# Mutating a nanobody against a bacterial DUF1273 domain-containing protein

Target, a bacterial DUF1273 domain-containing protein: MSVCTFFGHRDCPSSIKPNLKQALIHLIDAQSVDTFYVGNHGAFDAMVRSTLAELMQDYPHIRCAVVLAYLPTKKLAYPFPSLLPDGIEAAPKRFAISYRNKWMLKQSHFVVTYITHDWGGAAQFASLAKKQKKTVLNLTK

Starting nanobody, numbered sequentially along the chain: QVQLQESGGGLVQAGGSLRLSCAASGSDLSRVSYGWYRQAPGKQREFVAISLITYAGVAGSVKGRFTISRDNAKNTVYLQMNSLEPEDTAVYYCNVVRNRQAYWGQGTQVTVSA

In silico complex, binder last:
């Protein structure tokens, strides 16, 4: 039983969605991944949430969650549950996204990314995933 | 049902190269994903490489040394292994994912001597 999380740049093109879907199917079927944690910012995260919602129809056993950095101020309309990482309420609000990303990475065995350059938060956490010897699949063209 | 046959393993000296092949037989293999995995004695099986339709990637520990490619006309995936190290010694398995099921080959032994 394994966990997958996601980090990607906000400029992710929609054309990668078929590769994203095929990669997630491979992780479910070949690597027994049953848990997915995804964020709520940017085009890559939105594509992942949409793709996971499609896959849940075919794989009713998988568990998906949107991992939040902040308490929501309005009702969320995601296709699956949201959660806040343990202890995030005590983190300074300036560092809440980094705390959330560290929590997601700590849970994961596999990391699926869309990283085309080495700056920015997504690239930083993709690099950290490699240093922690997680299995990283980067879906660039 | 899909059947897989790995080939190309063997004994090689450190710094050498090997090319593994995995031939898949069965119907409707044009849009499947392939994977390469390896297992050393006493260790858990680990990811080595993946080939999707338009994407391929390798594990960080073999980046720059190993390359995955596929030939859809032959339903075959290849693992080119360069600059081999004794730590690459393992049984190498290919797999195919199709129709919500993973199919695995029997494996091919790769042994890298100092």
């Amino acid at each position: 039983m394994s966990v997958c999380t996601f980090f990607g740049h906000r400029d992710c093109p929609s054309s990668i969605k078929p590769n994203l879907k095929q990669a997630l199917i491979h992780l479910i079927d070949a690597q027994s991944v049953d848990t997915f944690y995804v964020g709520n910012h940017g085009a890559f995260d939105a594509m992942v949430r949409s793709t996971l919602a499609e896959l849940m129809q075919d794989y009713p056993h998988i568990r998906c969650a949107v991992v939040l950095a902040y308490l929501p101020t309005k009702k969320l309309a995601y296709p699956f549950p949201s959660l806040l990482p343990d202890g995030i309420e005590a983190a300074p609000k300036r560092f809440a996204i980094s705390y959330r990303n560290k929590w997601m990475l700590k849970q994961s065995h596999f990391v699926v990314t869309y990283i085309t350059h080495d700056w920015g938060g997504a690239a930083q956490f993709a690099s950290l995933a490699k240093k922690q010897k997680k299995t990283v699949l980067n879906l660039t063209k | 049902q899909v059947q897989l046959q790995e080939s190309g393993g063997g004994l090689v000296q450190a710094g050498g190269s090997l090319r593994l092949s995995c031939a898949a037989s069965g119907s409707d293999l044009s849009r499947v994903s392939y994977g390469w995995y390896r297992q050393a004695p006493g260790k858990q099986r680990e990811f080595v490489a993946i080939s999707l339709i338009t994407y391929a990637g390798v594990a960080g520990s073999v980046k720059g040394r190993f390359t995955i490619s596929r030939d859809n006309a032959k339903n075959t995936v290849y693992l080119q292994m360069n600059s081999l190290e004794p730590e690459d010694t393992a049984v190498y398995y290919c797999n195919v994912v199709r129709n919500r099921q993973a199919y695995w080959g029997q494996g091919t032994q790769v042994t890298v001597s100092a």

All structures and binding changes here are computed predictions, not measurements.

## Trial 1

What happens when the nanobody's CDR1 changes from S to N at position 33?

Prediction: A large predicted loss. S33 lies against target Q22 and hydrogen-bonds to target H26, both in a helix. With N33, the nanobody cannot be placed reliably on the target. Both side chains are polar, so the extra bulk may be the problem.

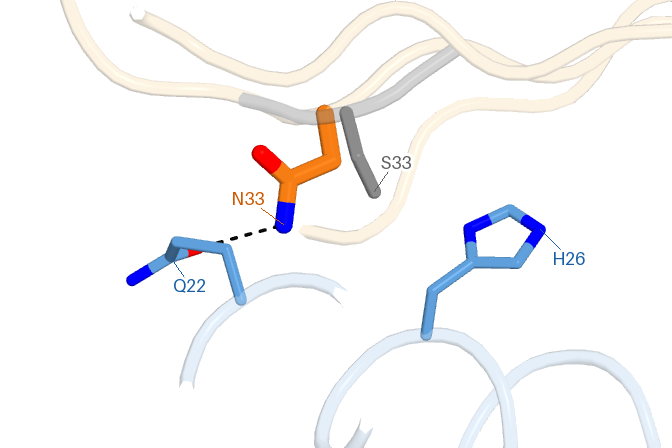
S to N at position 33, with the old side chain gray, the new one orange, and target Q22 and H26 blue. Here and below, any dashes link polar atoms that lie close in one sampled model; the text counts only contacts that most of the models share.

## Trial 2

How does L to R at position 52, in CDR2, fare?

Prediction: Predicted affinity decreases sharply. L52 rests on N19, Q22 and A23 of the target helix, whereas the variant has no dependable bound arrangement. A long, charged side chain probably suits this spot less well than a compact, nonpolar one.

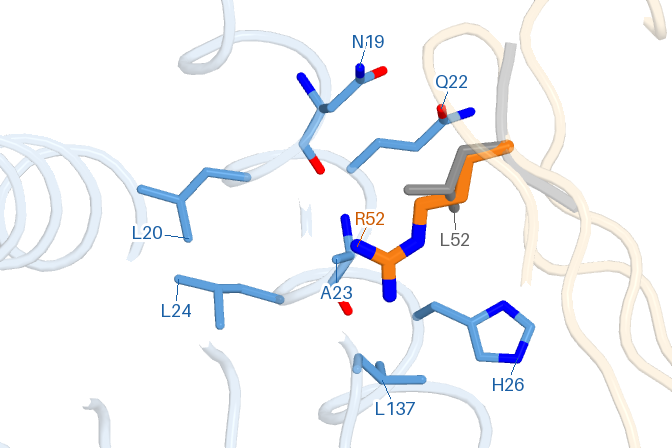
L to R at position 52, overlaid on the earlier pose near target N19, Q22 and A23.

## Trial 3

Further along CDR2, what does Y to I at position 55 do?

Prediction: A predicted gain over the starting nanobody. Y55 touches target N19, N138 and L139 and hydrogen-bonds to the N138 backbone. I55 keeps only the packing against N19 and L139. In the framework, Y37 also loses its hydrogen bond to target Q31, and F47 its contact with target L137.

These losses do not explain the improvement, though a smaller aliphatic side chain may fit better beside target L139. I55 is carried forward.

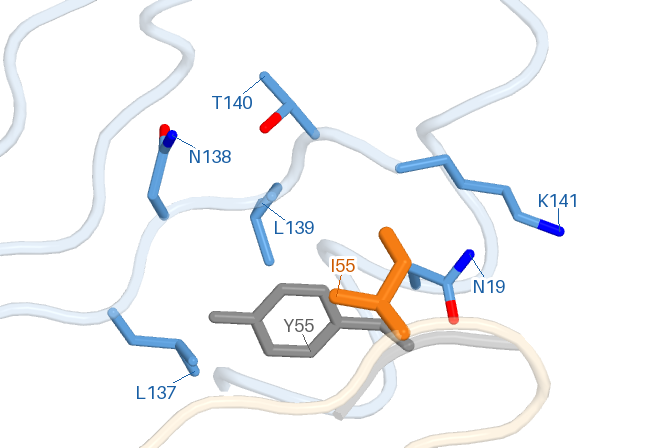
Y to I at position 55, near target N19, N138 and L139.

## Trial 4

Turning to CDR3, what should we expect from A to S at position 102?

Prediction: The mutation is computed to be strongly unfavorable against the best design so far. The methyl group of A102 sits against target D29 and A30, and with serine no convincing complex emerges. The added hydroxyl may lack room or a hydrogen-bonding partner.

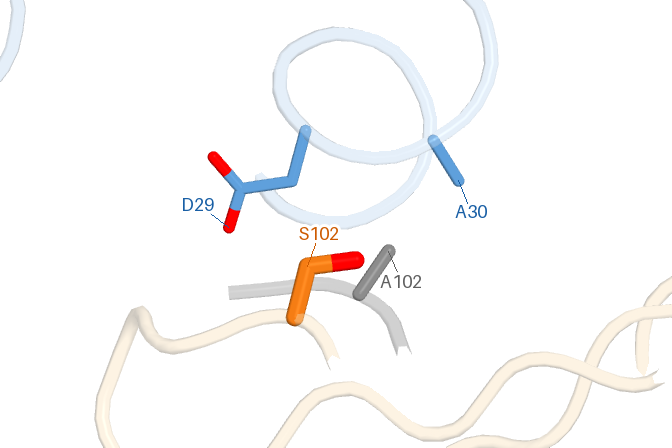
A to S at position 102, beside target D29 and A30.

## Trial 5

What follows from G to T at position 57, in CDR2?

Prediction: Predicted affinity increases greatly. G57 only grazes L137 on a target strand, while T57 packs against it, plausibly because threonine offers nonpolar surface that glycine lacks.

Elsewhere, nanobody Y37 and F47 recover their contacts with target Q31 and L137, and the I55 backbone gains a hydrogen bond to target N19. Nanobody S33 and I50 give up packing against target H26 and L137, respectively. T57 joins I55 in the best design so far.

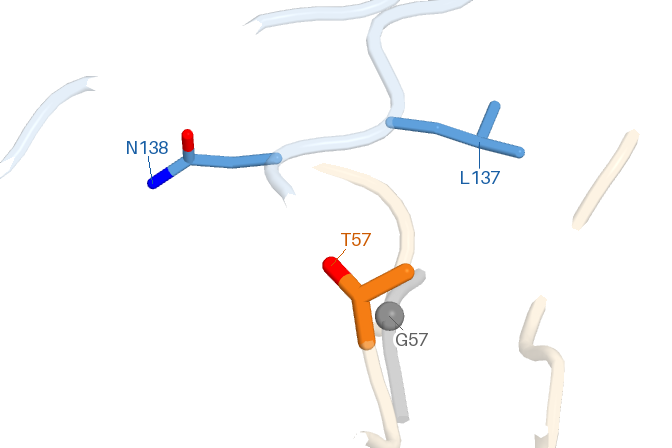
G to T at position 57, beside target L137 and N138.

## Trial 6

What if we combine L to F at position 52 and T to L at position 54, in CDR2, with A to I at position 102, in CDR3?

Prediction: A large predicted loss, with no reliable placement on the target. Beforehand, L52 covers target N19, Q22 and A23, T54 hydrogen-bonds to target N19, and A102 touches target A30. Every replacement adds bulk, and L54 removes a hydroxyl. Crowding or lost hydrogen bonding could be responsible, but no mutation can be singled out.

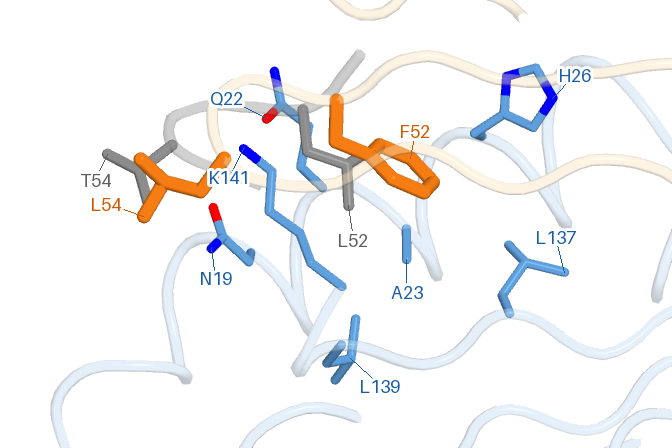
L to F at position 52 and T to L at position 54, near target N19, Q22 and A23.

## Trial 7

With I55 and T57 now in the nanobody, how does L to R at position 52 fare?

Prediction: It is again computed to be strongly unfavorable. L52 still lies against target N19, Q22 and A23, and arginine again leaves the binding mode uncertain. The mismatch seems to belong to the site itself.

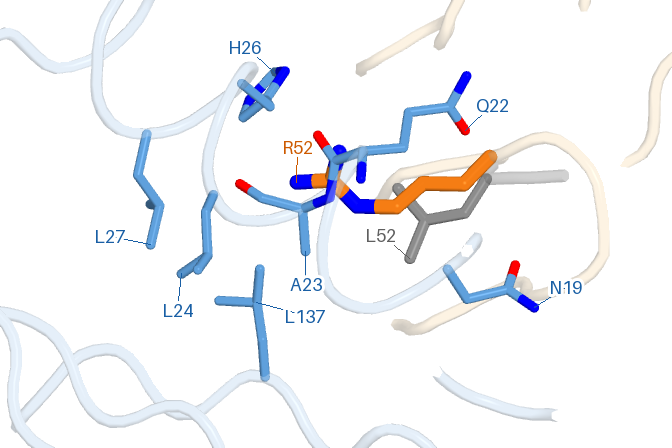
L to R at position 52, overlaid on the earlier pose near target N19, Q22, A23 and H26.

## Trial 8

What does I to R at position 55, in CDR2, bring?

Prediction: Predicted affinity decreases steeply. R55 preserves the backbone hydrogen bond and packing with target N19, but loses isoleucine's contact with target L139. Tyrosine and isoleucine both reach that leucine, which suggests that nonpolar contact there matters.

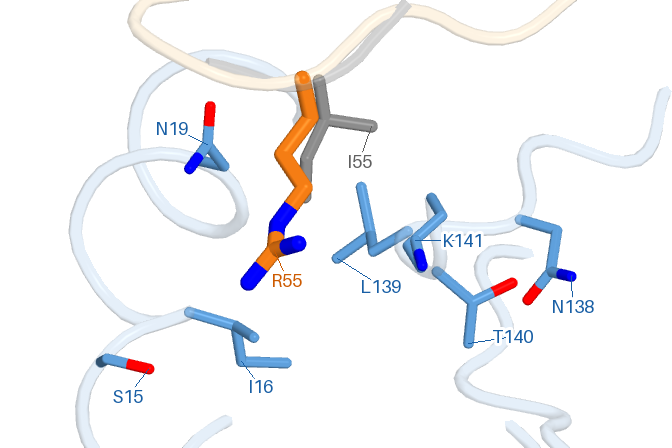
I to R at position 55, near target N19 and L139.

## Trial 9

Back in CDR3, how about A to Q at position 102?

Prediction: The result is a large predicted loss. Q102 trades alanine's packing against target A30 for a hydrogen bond to the backbone of target D29. Meanwhile, the backbones of nanobody R31 and I53 lose their hydrogen bonds to target Q22. Accommodating the longer side chain may shift the nanobody, costing more than the new bond returns.

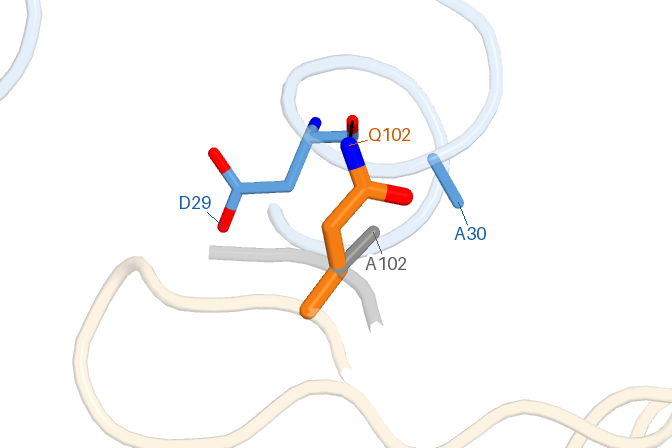
A to Q at position 102, beside target D29 and A30.

## Trial 10

What is the joint effect of I to V at position 53 and I to M at position 55, in CDR2, and R to W at position 100, in CDR3?

Prediction: The set is computed to be highly unfavorable, and yields no trustworthy complex. In the best design so far, I53 touches target P18 and Q22, with backbone hydrogen bonds to N19 and Q22. I55 meets target N19 and L139, and R100 lies against target D58 and Y59.

Valine shortens one side chain, methionine makes another more flexible, and tryptophan removes a positive charge beside acidic D58. Any of these might contribute.

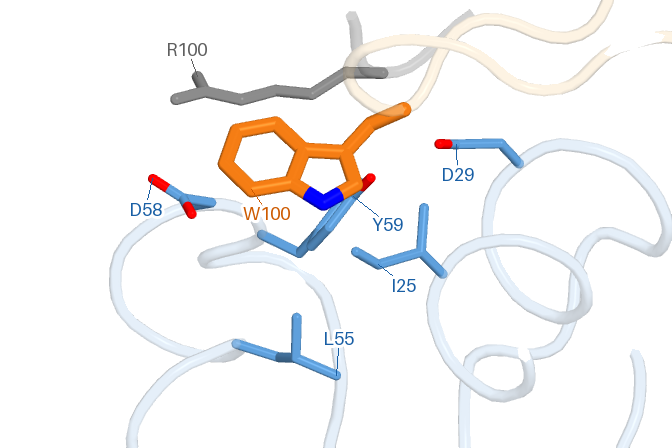
R to W at position 100, overlaid on the earlier pose near target D58 and Y59.

## Trial 11

What is the joint effect of R to P at position 31 and V to N at position 32, in CDR1, and I to E at position 53, in CDR2?

Prediction: Predicted affinity increases. P31 has no stable target contact, so R31's backbone hydrogen bond to target Q22 disappears. But where V32 only brushes Q22, N32 hydrogen-bonds with it and packs against target Q22 and I25. E53 retains the backbone hydrogen bonds to target N19 and Q22 while shedding isoleucine's packing. Nanobody I50 regains contact with target L137, and S33 stops packing against target Q22.

The N32 amide may suit this polar patch, but the credit belongs to the set. All three mutations are carried forward.

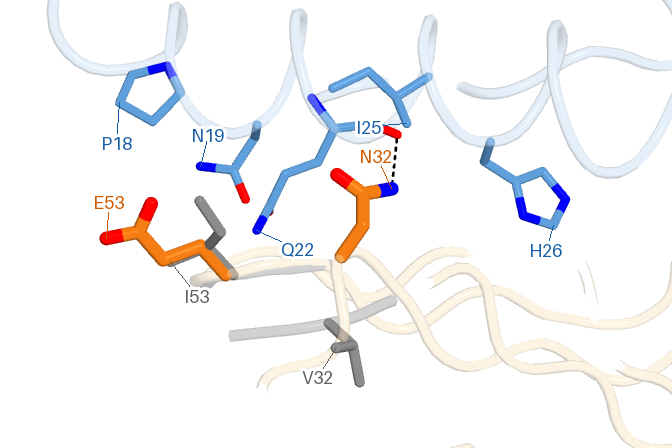
I to E at position 53 and V to N at position 32, near target P18, N19, Q22 and I25.

## Trial 12

What does A to I at position 102, in CDR3, do on its own?

Prediction: A large predicted loss. A102 touches target A30, while the isoleucine variant finds no well-defined position on the target. Since polar and nonpolar replacements all fare badly, limited space is the likeliest common cause.

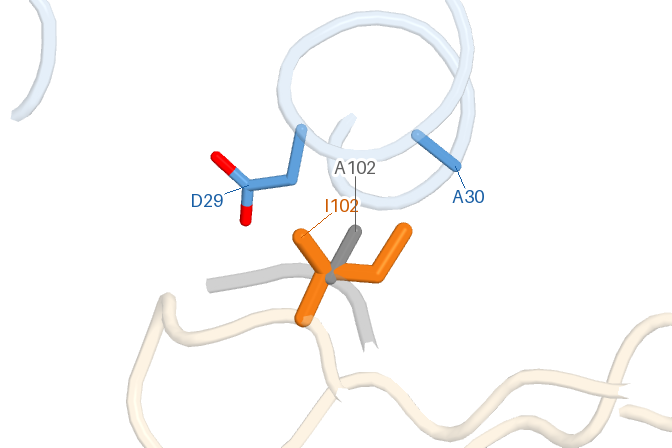
A to I at position 102, beside target D29 and A30.

## Trial 13

How does CDR2 respond to L to Q at position 52?

Prediction: Predicted affinity decreases greatly. Leucine's fit against target N19, Q22 and A23 gives way to an uncertain complex. Glutamine is uncharged and near leucine in size, so its polarity or unbranched shape may be at fault.

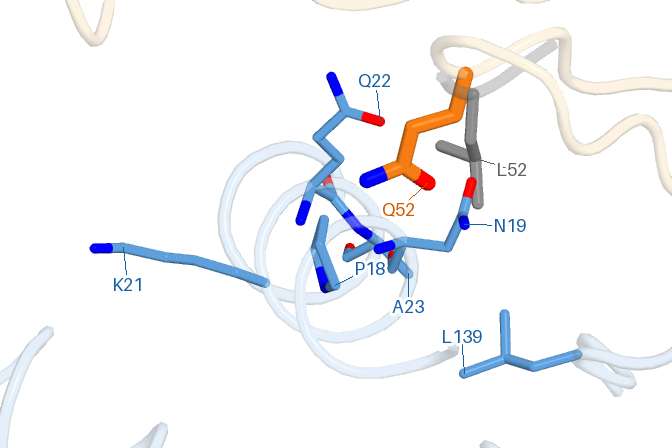
L to Q at position 52, overlaid on the earlier pose near target N19, Q22 and A23.

## Trial 14

In CDR1, what comes of S to L at position 33?

Prediction: This is computed to be very unfavorable. S33 hydrogen-bonds to target H26, which a leucine side chain cannot do, and the variant cannot be placed with confidence. Taken with the asparagine result, this suggests a site suited to a small hydroxyl-bearing residue.

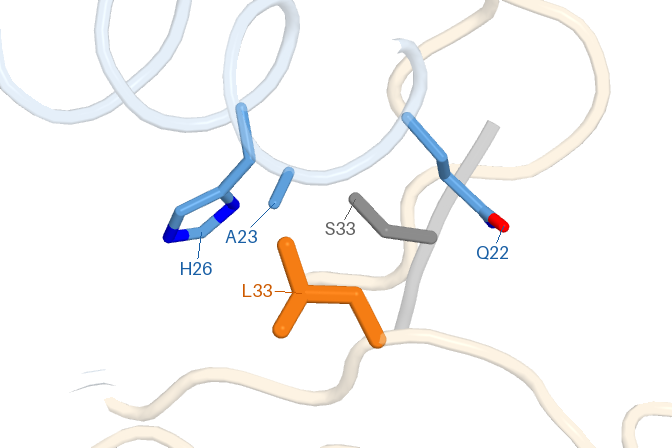
S to L at position 33, near target Q22, A23 and H26.

## Trial 15

What should we expect from L to A at position 52, in CDR2?

Prediction: The predicted loss is large, and no credible bound arrangement appears. Alanine is nonpolar but probably too short to cover target N19, Q22 and A23 as leucine does. Size and shape seem to matter here along with polarity.

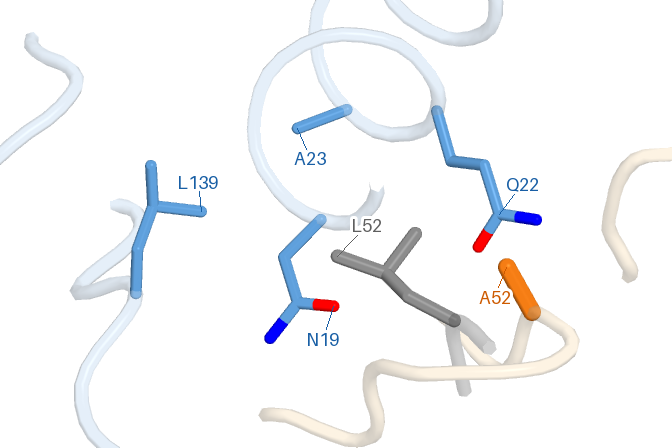
L to A at position 52, near target N19, Q22 and A23.

## What does this target want from a binder?

The best design overall comes from trial 11. It carries P31, N32, E53, I55 and T57, for a large predicted gain over the start.

Final nanobody: QVQLQESGGGLVQAGGSLRLSCAASGSDLSPNSYGWYRQAPGKQREFVAISLETIATVAGSVKGRFTISRDNAKNTVYLQMNSLEPEDTAVYYCNVVRNRQAYWGQGTQVTVSA

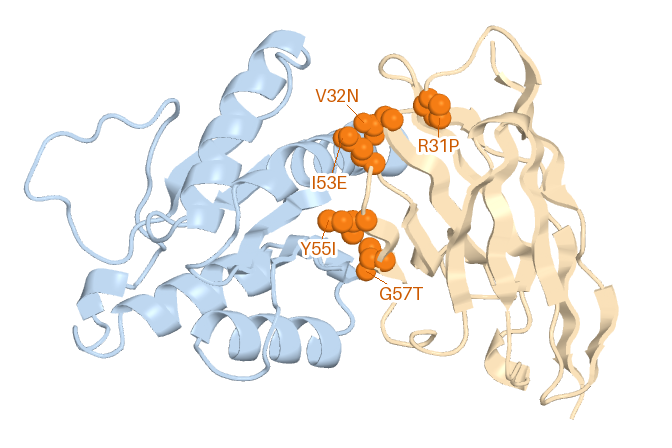
The final complex, with the target pale blue, the nanobody pale orange, and side chains that differ from the start as orange spheres.

Along the target helix, the predictions favor closely fitted side chains: leucine at nanobody position 52, serine at 33 to hydrogen-bond with target H26, and alanine at 102 against target A30. Nanobody Y37 and N95 also hydrogen-bond to H26, while N32 and CDR2 positions 53 to 55 supply polar partners for target Q22 and N19, largely through the backbone. In CDR3, positively charged R100 forms a salt bridge with target D58, though it is never tested alone.

Around target L137 and L139, the predictions favor compact, branched side chains. Nanobody I55 packs against L139, and F47 and I50 cover L137. T57, which first packs against L137, hydrogen-bonds to the target N138 backbone in the final model.

The predictions argue against enlarging positions 33 or 102, making position 52 polar, charged or much smaller, and placing arginine at 55.